User: The target is a toxin from Pseudomonadota: MPASKRLRISGPARTDLAAIGKYTEREWGADQKRKYLDCIRQCLKSLAQNPALGMHRDDIDQGLKSHPVERHMIFYRESVNEIVIVRILHQSMDVEVNGARS
The starting binder is a nanobody, numbered sequentially along its chain: QVQLVESGGGSVQAGGSLRLSCAASGTVSSIKQLGWFRQAPGKEREGVAALGTPYGTTYYADSVKGRFTVSLDNAKNTVYLQMNSLKPEDTALYYCAALERVTLRLFDADAYKYWGQGTQVTVSA

Folding the sequences together gives this model.
């Protein structure tokens, strides 16, 4: 079994997590916030253990992968020593695809 | 078609504050991502702040975090950049930019489609 890669969470992804937590707490309370964020964090750890779980999303940006968690999508990149979490967005969002170069 | 017009630039001494405005017109309801960028002489254009869906979340570059704040006035279709504790290093031409979709490249100028003409901010020591 290959060793887990280092997990790094980008500034924007940290902001995304905070926003998800604030929204979840406002709508369903502190216990649900904790449970939902724990679920996301466990998924991030699973991706560090097996980065191949994600779908390739070169249509959005080269080298990008995505993987669902609950109602959100984790976007990340894999490198030699680490995975970097780029964003964590609600699954309903229409994300720009890289097909329209300017 | 989206048009963006920045205003509110000027000269201020270090430690001062300025508020920039970005007024949007045209098909404003189609905007999903807005960013603030700046370009200092001899440097590449860099993203400093972003606003967008989901949740109306605001994002900041490390160099301005805690000093700059983005806010939105829906009634006026205007986004503001409140700049506090200004430093000479903040001297630049400031632009707002917009996109009809969410971008993962929040601070990458190449990701944005619509641009304003820019407003000059000069911070003296």
């Amino acid at each position: 079994m290959p060793a887990s890669k280092r997990l790094r969470i980008s500034g924007p992804a940290r902001t995304d997590l905070a926003a998800i937590g604030k929204y979840t707490e406002r709508e369903w309370g502190a216990d649900q916030k904790r449970k939902y964020l724990d679920c996301i964090r466990q998924c991030l750890k699973s991706l560090a253990q097996n980065p191949a779980l994600g779908m390739h999303r070169d249509d959005i940006d080269q080298g990008l992968k995505s993987h669902p968690v609950e109602r959100h999508m984790i976007f990340y990149r894999e490198s030699v020593n680490e995975i970097v979490i780029v964003r964590i967005l609600h699954q309903s969002m229409d994300v720009e695809v890289n097909g329209a170069r300017s | 078609q989206v048009q963006l017009v920045e205003s509110g630039g000027g000269s201020v001494q270090a430690g001062g504050s300025l508020r920039l405005s970005c007024a949007a017109s045209g098909t404003v309801s189609s905007i999903k991502q807005l960013g603030w960028f700046r370009q200092a002489p001899g440097k590449e254009r860099e993203g400093v702040a972003a606003l967008g869906t989901p949740y109306g979340t605001t994002y900041y570059a490390d160099s301005v975090k805690g000093r700059f704040t983005v806010s939105l006035d829906n009634a006026k279709n205007t986004v503001y950049l409140q700049m506090n504790s200004l430093k000479p290093e903040d001297t630049a031409l400031y632009y707002c930019a917009a996109l009809e979709r969410v971008t993962l490249r929040l601070f990458d100028a190449d990701a944005y489609k619509y641009w304003g003409q820019g407003t000059q901010v000069t911070v003296s020591a």

Advisor: All structures and effects here are computed predictions, and real binding may differ.

User: Do the binder swaps Tyr55→Asn, Tyr59→Leu, Thr103→Tyr and Leu104→Asp strengthen or weaken the complex?

Advisor: They are predicted to weaken it greatly, and the variant has no reliable pose. Binder Leu104, in CDR3, originally nestles among target Ile60, Leu64, Phe75, Arg87 and Val95. Burying a charge in that mostly oily patch is probably costly, though the other swaps may contribute.

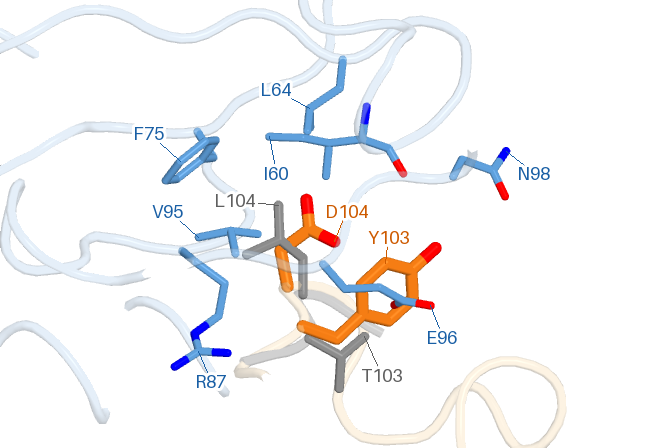
Leu104→Asp and Thr103→Tyr are overlaid on the earlier pose near target Leu64, Phe75 and Arg87, with old side chains gray, new ones orange and target residues blue. Each close-up shows one of several predicted models, with close polar atoms joined by dashes; some don't hold up in repeat predictions, and the text doesn't count them.

User: Do Val102→Glu and Leu106→Ile reduce binding?

Advisor: Yes, predicted binding drops sharply. In CDR3, binder Val102 pairs backbone to backbone with target Asp94 and Glu96, while binder Leu106 rests on target Pro12 and Arg87. The variant cannot be placed confidently, but glutamate may be repelled by those acidic neighbours.

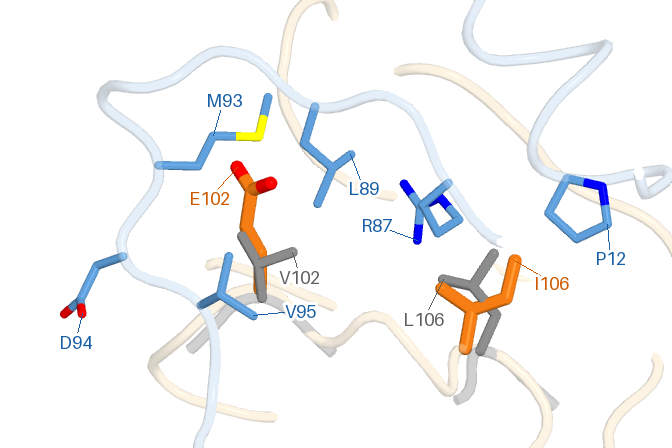
Val102→Glu and Leu106→Ile appear with target Pro12, Arg87 and Asp94.

User: I'm thinking about Tyr55→Asn, Arg101→Tyr, Val102→Pro and Arg105→Met. Worth it?

Advisor: Probably not; binding is predicted to fall steeply, with no clear pose. Binder Arg101 and Arg105 form salt bridges to target Asp94 and Glu96 respectively, which neutral replacements cannot keep. Proline also lacks a backbone amide hydrogen, so it could disrupt the pairing at binder position 102.

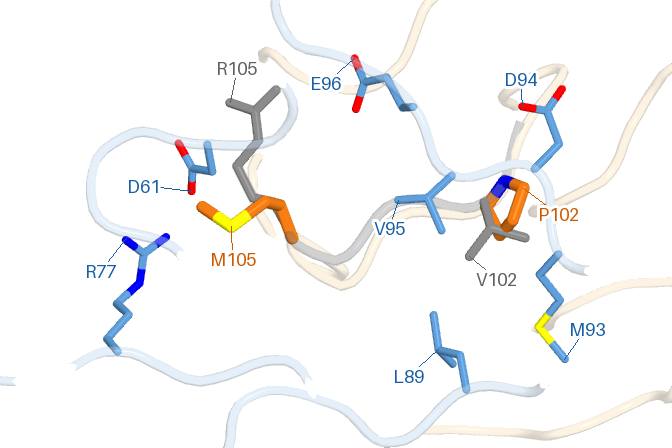
Arg105→Met and Val102→Pro are overlaid on the earlier pose near target Asp61, Asp94 and Glu96.

User: Do Tyr55→Phe, Tyr59→Trp, Leu99→Ile and Leu106→Arg strengthen or weaken the complex?

Advisor: They weaken the modelled complex severely, leaving its arrangement uncertain. Binder Tyr55, in CDR2, lies against target Tyr23, and phenylalanine keeps the ring. Likelier problems are losing binder Tyr59's hydrogen bonds to target Asp16 and Arg87, and bringing another positive charge toward that arginine.

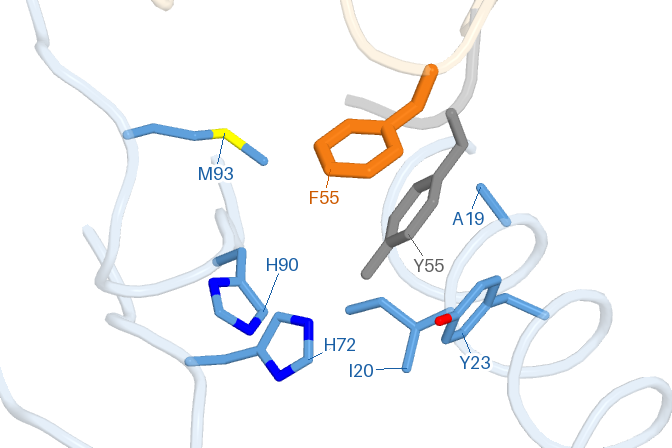
Tyr55→Phe is overlaid on the earlier pose near target Tyr23 and His72.

User: Do Arg101→Asn and Leu106→Val reduce binding?

Advisor: Yes, a large loss is expected, and no dependable pose emerges. Asparagine gives up the salt bridge to target Asp94, while valine has less reach toward target Pro12 and Arg87. This pair does not separate the two effects.

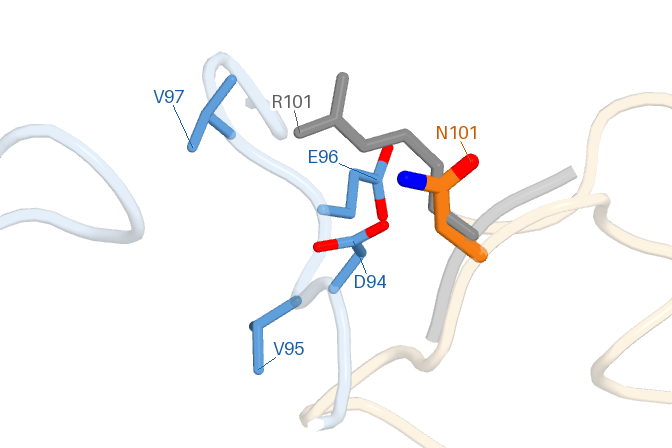
Arg101→Asn is shown beside target Asp94, Val95 and Glu96.

User: Are Tyr55→His, Tyr59→Ala, Arg101→Pro and Thr103→Val worth making?

Advisor: Probably not; predicted binding is far poorer, with no settled pose. Alanine removes the ring that covers target Pro12 and Thr15, and proline removes the charge paired with target Asp94. CDR2 and CDR3 may thus lose their grip together.

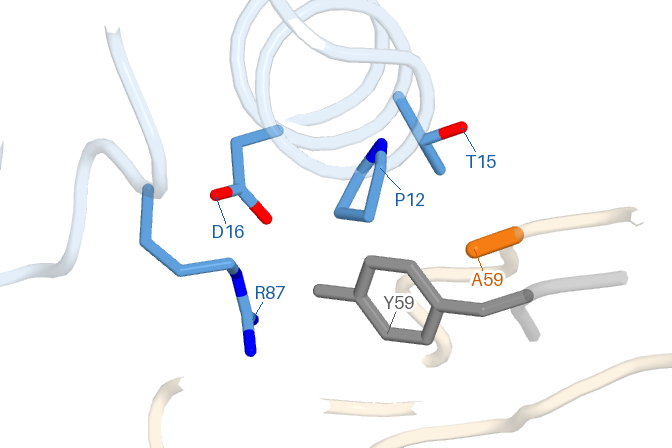
Tyr59→Ala is shown with target Pro12, Thr15, Asp16 and Arg87.

User: Do Leu104→Phe and Asp110→Glu strengthen or weaken the complex?

Advisor: They weaken it greatly in the prediction. Phenylalanine brings more bulk to the hydrophobic patch around target Phe75, while binder Asp110 has no consistent target contact to lose. With no trustworthy pose for the variant, the contacts do not explain the loss.

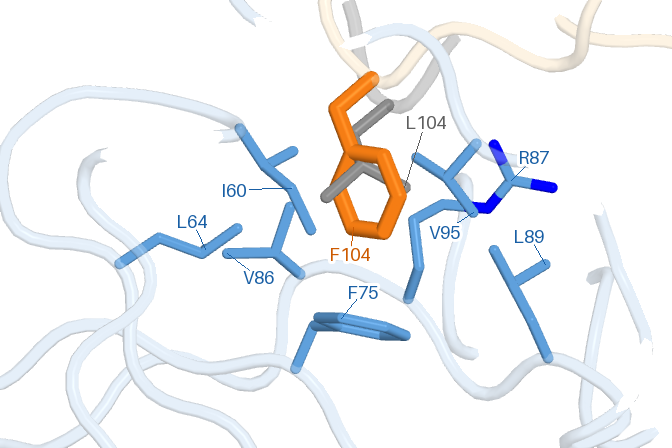
Leu104→Phe appears among target Ile60, Leu64, Phe75 and Val95.

User: Do Tyr59→Asn, Arg101→Asn, Val102→Asp and Leu106→Gln reduce binding?

Advisor: Yes, computed binding falls heavily, and the pose is unresolved. Binder Tyr59 and Leu106 both lean on target Pro12 and Arg87, which polar amides probably cover poorly. CDR3 also becomes more negative beside target Asp94 and Glu96.

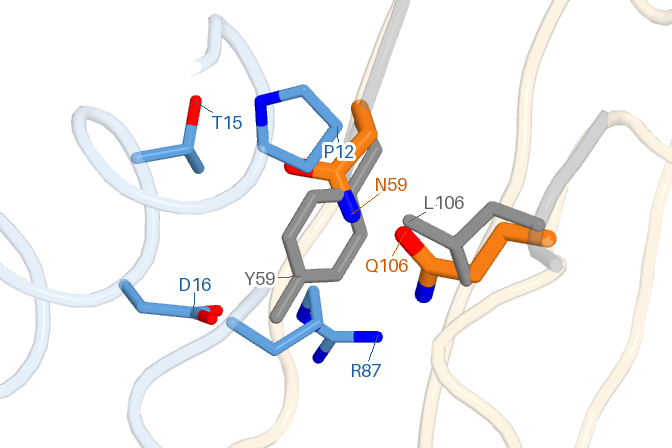
Tyr59→Asn and Leu106→Gln are overlaid on the earlier pose near target Pro12 and Arg87.

User: What about Thr57→Asp, Tyr59→Lys, Leu99→Ile and Asp110→Glu? Worth it?

Advisor: Probably not; a steep fall in binding is predicted, without a convincing pose. Binder Thr57 only grazes target Thr15 and Ala19, and binder Leu99 touches target Glu96. Binder Tyr59 has more to lose, and lysine in its place may be repelled by target Arg87.

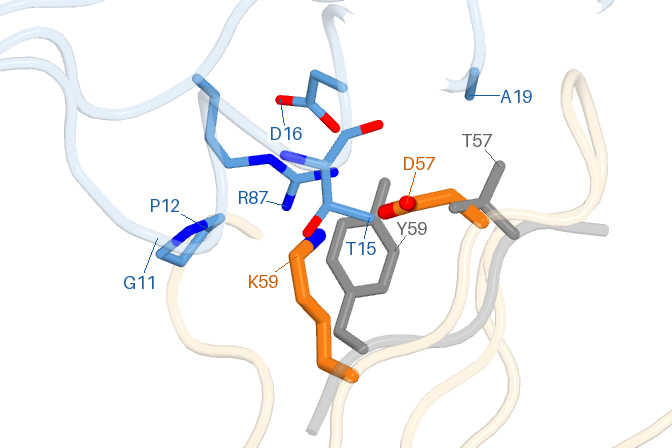
Tyr59→Lys and Thr57→Asp appear with target Thr15, Asp16, Ala19 and Arg87.

User: Do Leu99→Tyr, Thr103→Val, Leu104→Phe and Ala111→Gly strengthen or weaken the complex?

Advisor: They are predicted to strengthen it, and all four enter the working design. Binder Phe104 keeps leucine's partners, reaches target Val86 and adds a backbone hydrogen bond to target Arg87. Binder Val103 retains its backbone bond to that arginine, binder Tyr99 still meets target Glu96, and the glycine makes no lasting contact.

Elsewhere, binder Arg105 gains a salt bridge to target Asp61, and binder Thr57 settles against target Ala19, while binder Tyr59, Arg101 and Leu106 give up some contact. Fuller packing may help, but the same phenylalanine fares badly alongside Asp110→Glu, so it cannot take sole credit.

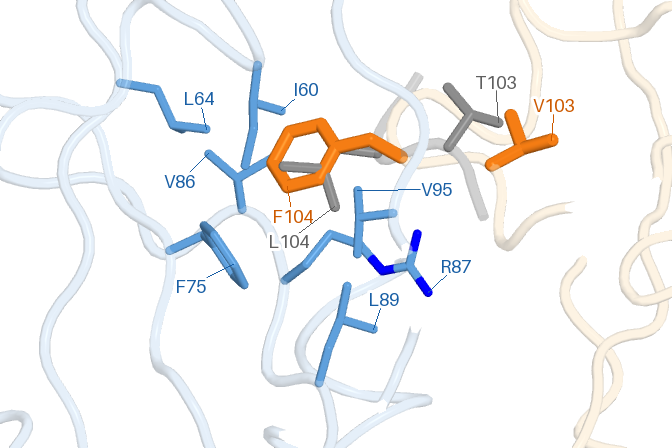
Leu104→Phe and Thr103→Val are shown with target Phe75, Val86 and Arg87.

User: From that working design, do Val103→Thr and Gly111→Asp reduce binding?

Advisor: Yes, they reduce predicted binding. Threonine keeps the backbone bond to target Arg87, and binder Tyr55 and Leu106 even gain packing. The new aspartate brushes target Glu96, so charge repulsion is a possible cause, though neither swap is isolated.

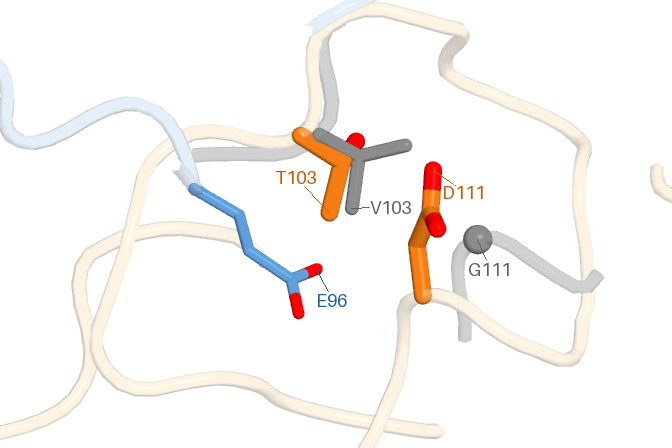
Val103→Thr and Gly111→Asp appear with target Glu96.

User: I'm considering Tyr59→Met, Val102→Asp, Arg105→Lys and Leu106→Val. Worth it?

Advisor: Probably not; binding is expected to drop sharply, and no firm pose is found. Binder Val102 now touches target Met93 while pairing with target Asp94 and Glu96, probably a poor setting for an acid. Methionine also lacks tyrosine's hydrogen-bonding hydroxyl.

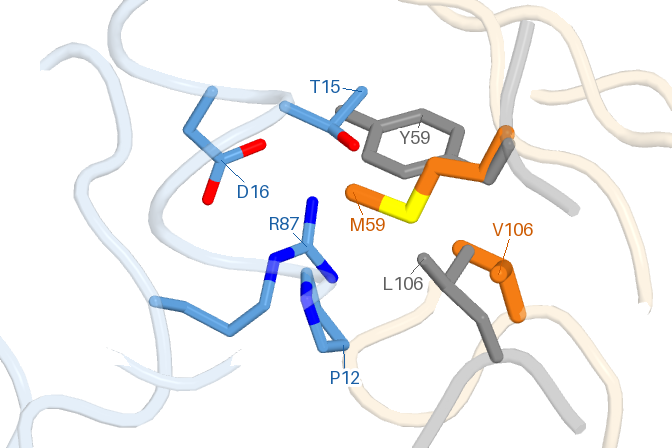
Tyr59→Met and Leu106→Val are shown with target Pro12, Asp16 and Arg87.

User: Do Pro54→Arg, Tyr99→Thr, Arg101→Lys and Phe104→Leu strengthen or weaken the complex?

Advisor: They weaken the predicted complex. The threonine loses touch with target Glu96, the lysine makes no salt bridge to target Asp94, and the leucine misses target Ile60. Gains that include hydrogen bonds from binder Arg54, in CDR2, to target His90 and Ser92 apparently do not compensate.

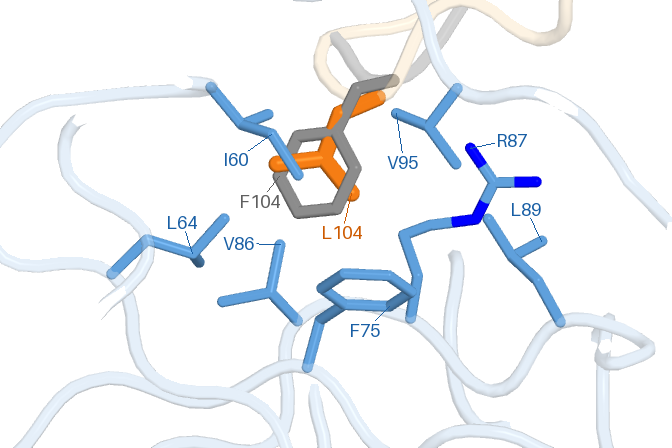
Phe104→Leu appears among target Ile60, Leu64, Phe75 and Val86.

User: Do Tyr99→Arg and Val103→Asp reduce binding?

Advisor: Yes, modelled binding is much weaker, and the binder's placement is uncertain. Binder Tyr99 lies on target Glu96, and binder Val103 bonds to target Arg87 through its backbone. Both new charges look complementary, so those contacts offer no clear explanation.

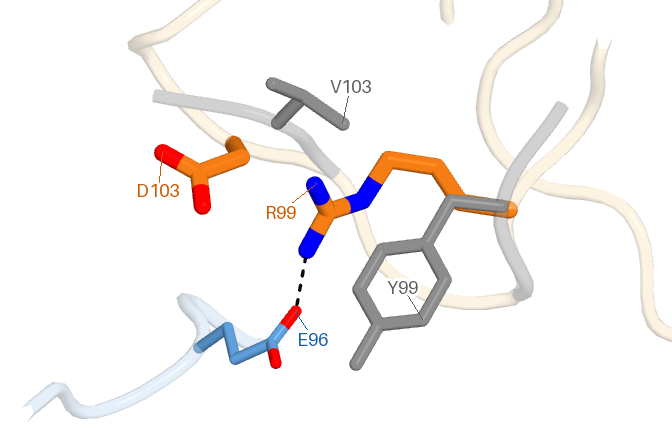
Val103→Asp and Tyr99→Arg are shown with target Glu96.

User: Would Tyr59→Met and Arg105→Ser be worth it?

Advisor: Probably not; a large loss of binding is predicted, with no reliable pose. Methionine cannot reproduce tyrosine's hydrogen bonds to target Asp16 and Arg87, and serine cannot form a salt bridge to target Asp61. Removing both polar anchors may be too much.

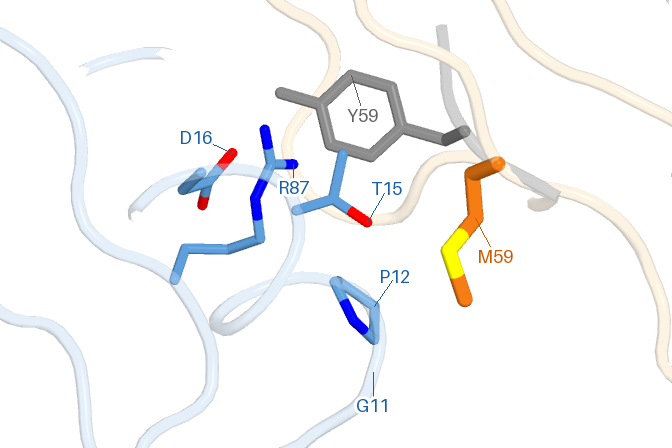
Tyr59→Met appears beside target Pro12, Thr15, Asp16 and Arg87.

User: Do Tyr59→Trp and Arg105→Tyr strengthen or weaken the complex?

Advisor: They are expected to weaken it. Tryptophan stays against target Thr15 but loses target Pro12 and the hydrogen bonds to Asp16 and Arg87. Binder Tyr105 trades the salt bridge for hydrogen bonds to target Asp61 and Arg77. This suggests that an aromatic ring alone is insufficient at binder position 59.

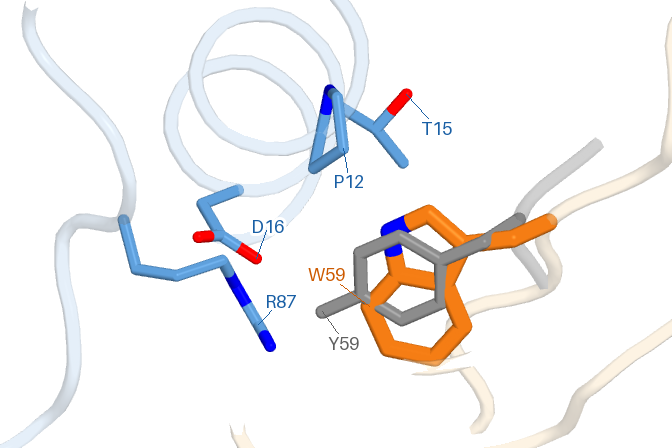
Tyr59→Trp is shown with target Pro12, Thr15, Asp16 and Arg87.

User: Do Arg101→Asn and Phe104→Thr reduce binding?

Advisor: No, they increase predicted binding, and both join the working design. Binder Asn101 gives up the salt bridge to target Asp94, instead touching target Val95 and hydrogen bonding to its backbone. Binder Thr104 keeps target Leu64, Val86 and Arg87 as partners and adds a hydrogen bond to target Asp61.

The pose shifts: binder Val102 reaches target Ile60, binder Pro54 moves from target Met93 to His90, and Lys32 in CDR1 takes over that methionine. The valine may cover hydrophobic surface that phenylalanine vacates. Since Arg101→Asn fares badly in earlier combinations, its value probably depends on context.

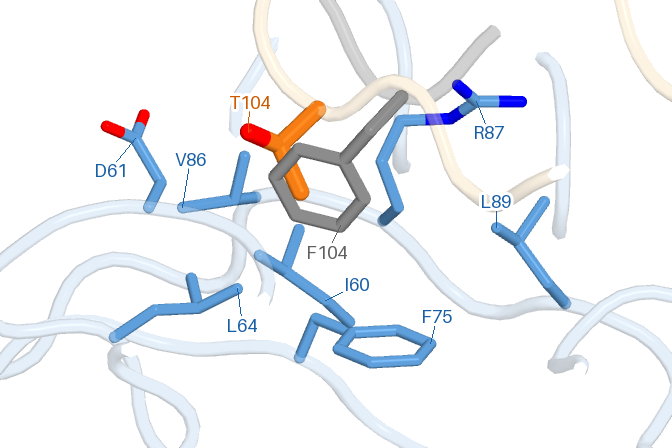
Phe104→Thr appears with target Asp61, Leu64, Val86 and Arg87.

User: I'm thinking about Gly52→Leu and Gly111→Asp. Worth it?

Advisor: Probably not; binding is predicted to fall a long way, leaving no clear pose. Neither binder glycine has a steady partner on the target, so contacts say little. Leucine might crowd CDR2, and the aspartate might again approach target Glu96.

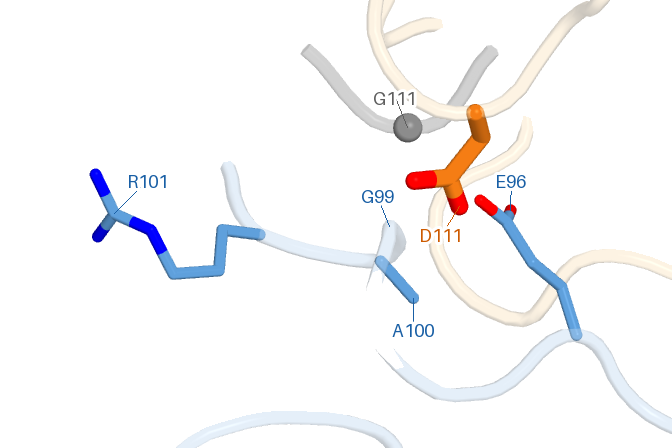
Gly111→Asp is shown with target Glu96, Gly99 and Ala100.

User: Do Tyr55→Trp and Thr58→Val strengthen or weaken the complex?

Advisor: They weaken the computed complex greatly, and the variant cannot be confidently positioned. In the working design, binder Tyr55 rests on target Tyr23 and hydrogen bonds to target His72, whereas binder Thr58 only skims target Thr15. Tryptophan's bulk and missing hydroxyl are plausible causes, though the valine may contribute.

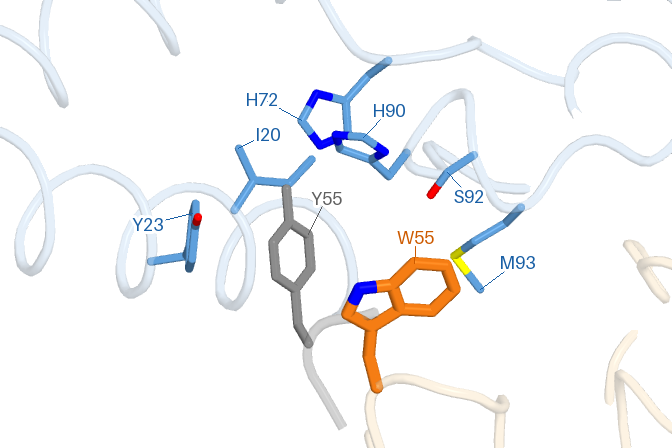
Tyr55→Trp appears near target Tyr23, His72 and His90.

User: Which design is best overall?

Advisor: The working design carrying Leu99→Tyr, Arg101→Asn, Thr103→Val, Leu104→Thr and Ala111→Gly. It is predicted to bind far better than the start, with moderate confidence in its interface.

Its sequence is: QVQLVESGGGSVQAGGSLRLSCAASGTVSSIKQLGWFRQAPGKEREGVAALGTPYGTTYYADSVKGRFTVSLDNAKNTVYLQMNSLKPEDTALYYCAAYENVVTRLFDADGYKYWGQGTQVTVSA

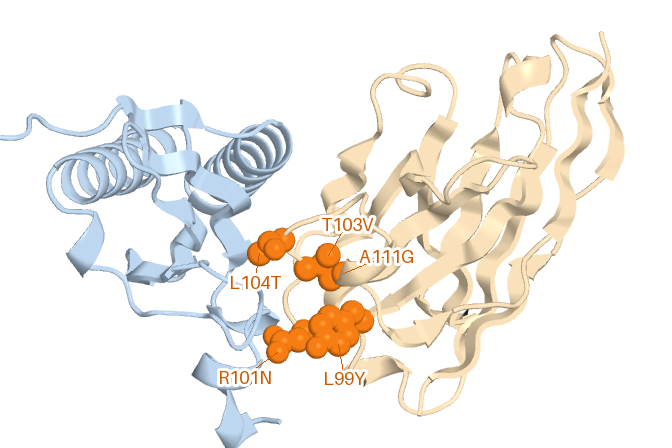
The whole final complex shows the target in pale blue and the binder in pale orange, with side chains that differ from the start as orange spheres.

User: What does this target want from a binder?

Advisor: In CDR2, the predictions favor tyrosines that both pack and hydrogen bond: binder Tyr55 with target Tyr23 and His72, and binder Tyr59 with target Pro12, Thr15, Asp16 and Arg87.

In CDR3, they favor a small hydrophobic residue, binder Val102, against target Ile60, Phe75, Leu89 and Met93. Target Arg87 is held by the backbone of binder position 103 and by nonpolar binder Leu106. Target Asp61 takes a positive charge from binder Arg105 and a hydrogen bond from binder Thr104, a compact polar residue favored in combination with binder Asn101.

They disfavor variants with acids at binder positions 102 to 104 or 111, proline at 101 or 102, or replacements for binder Tyr55, Tyr59, Arg105 or Leu106. Because every variant combines swaps, these preferences are inferences that may change with neighbouring residues.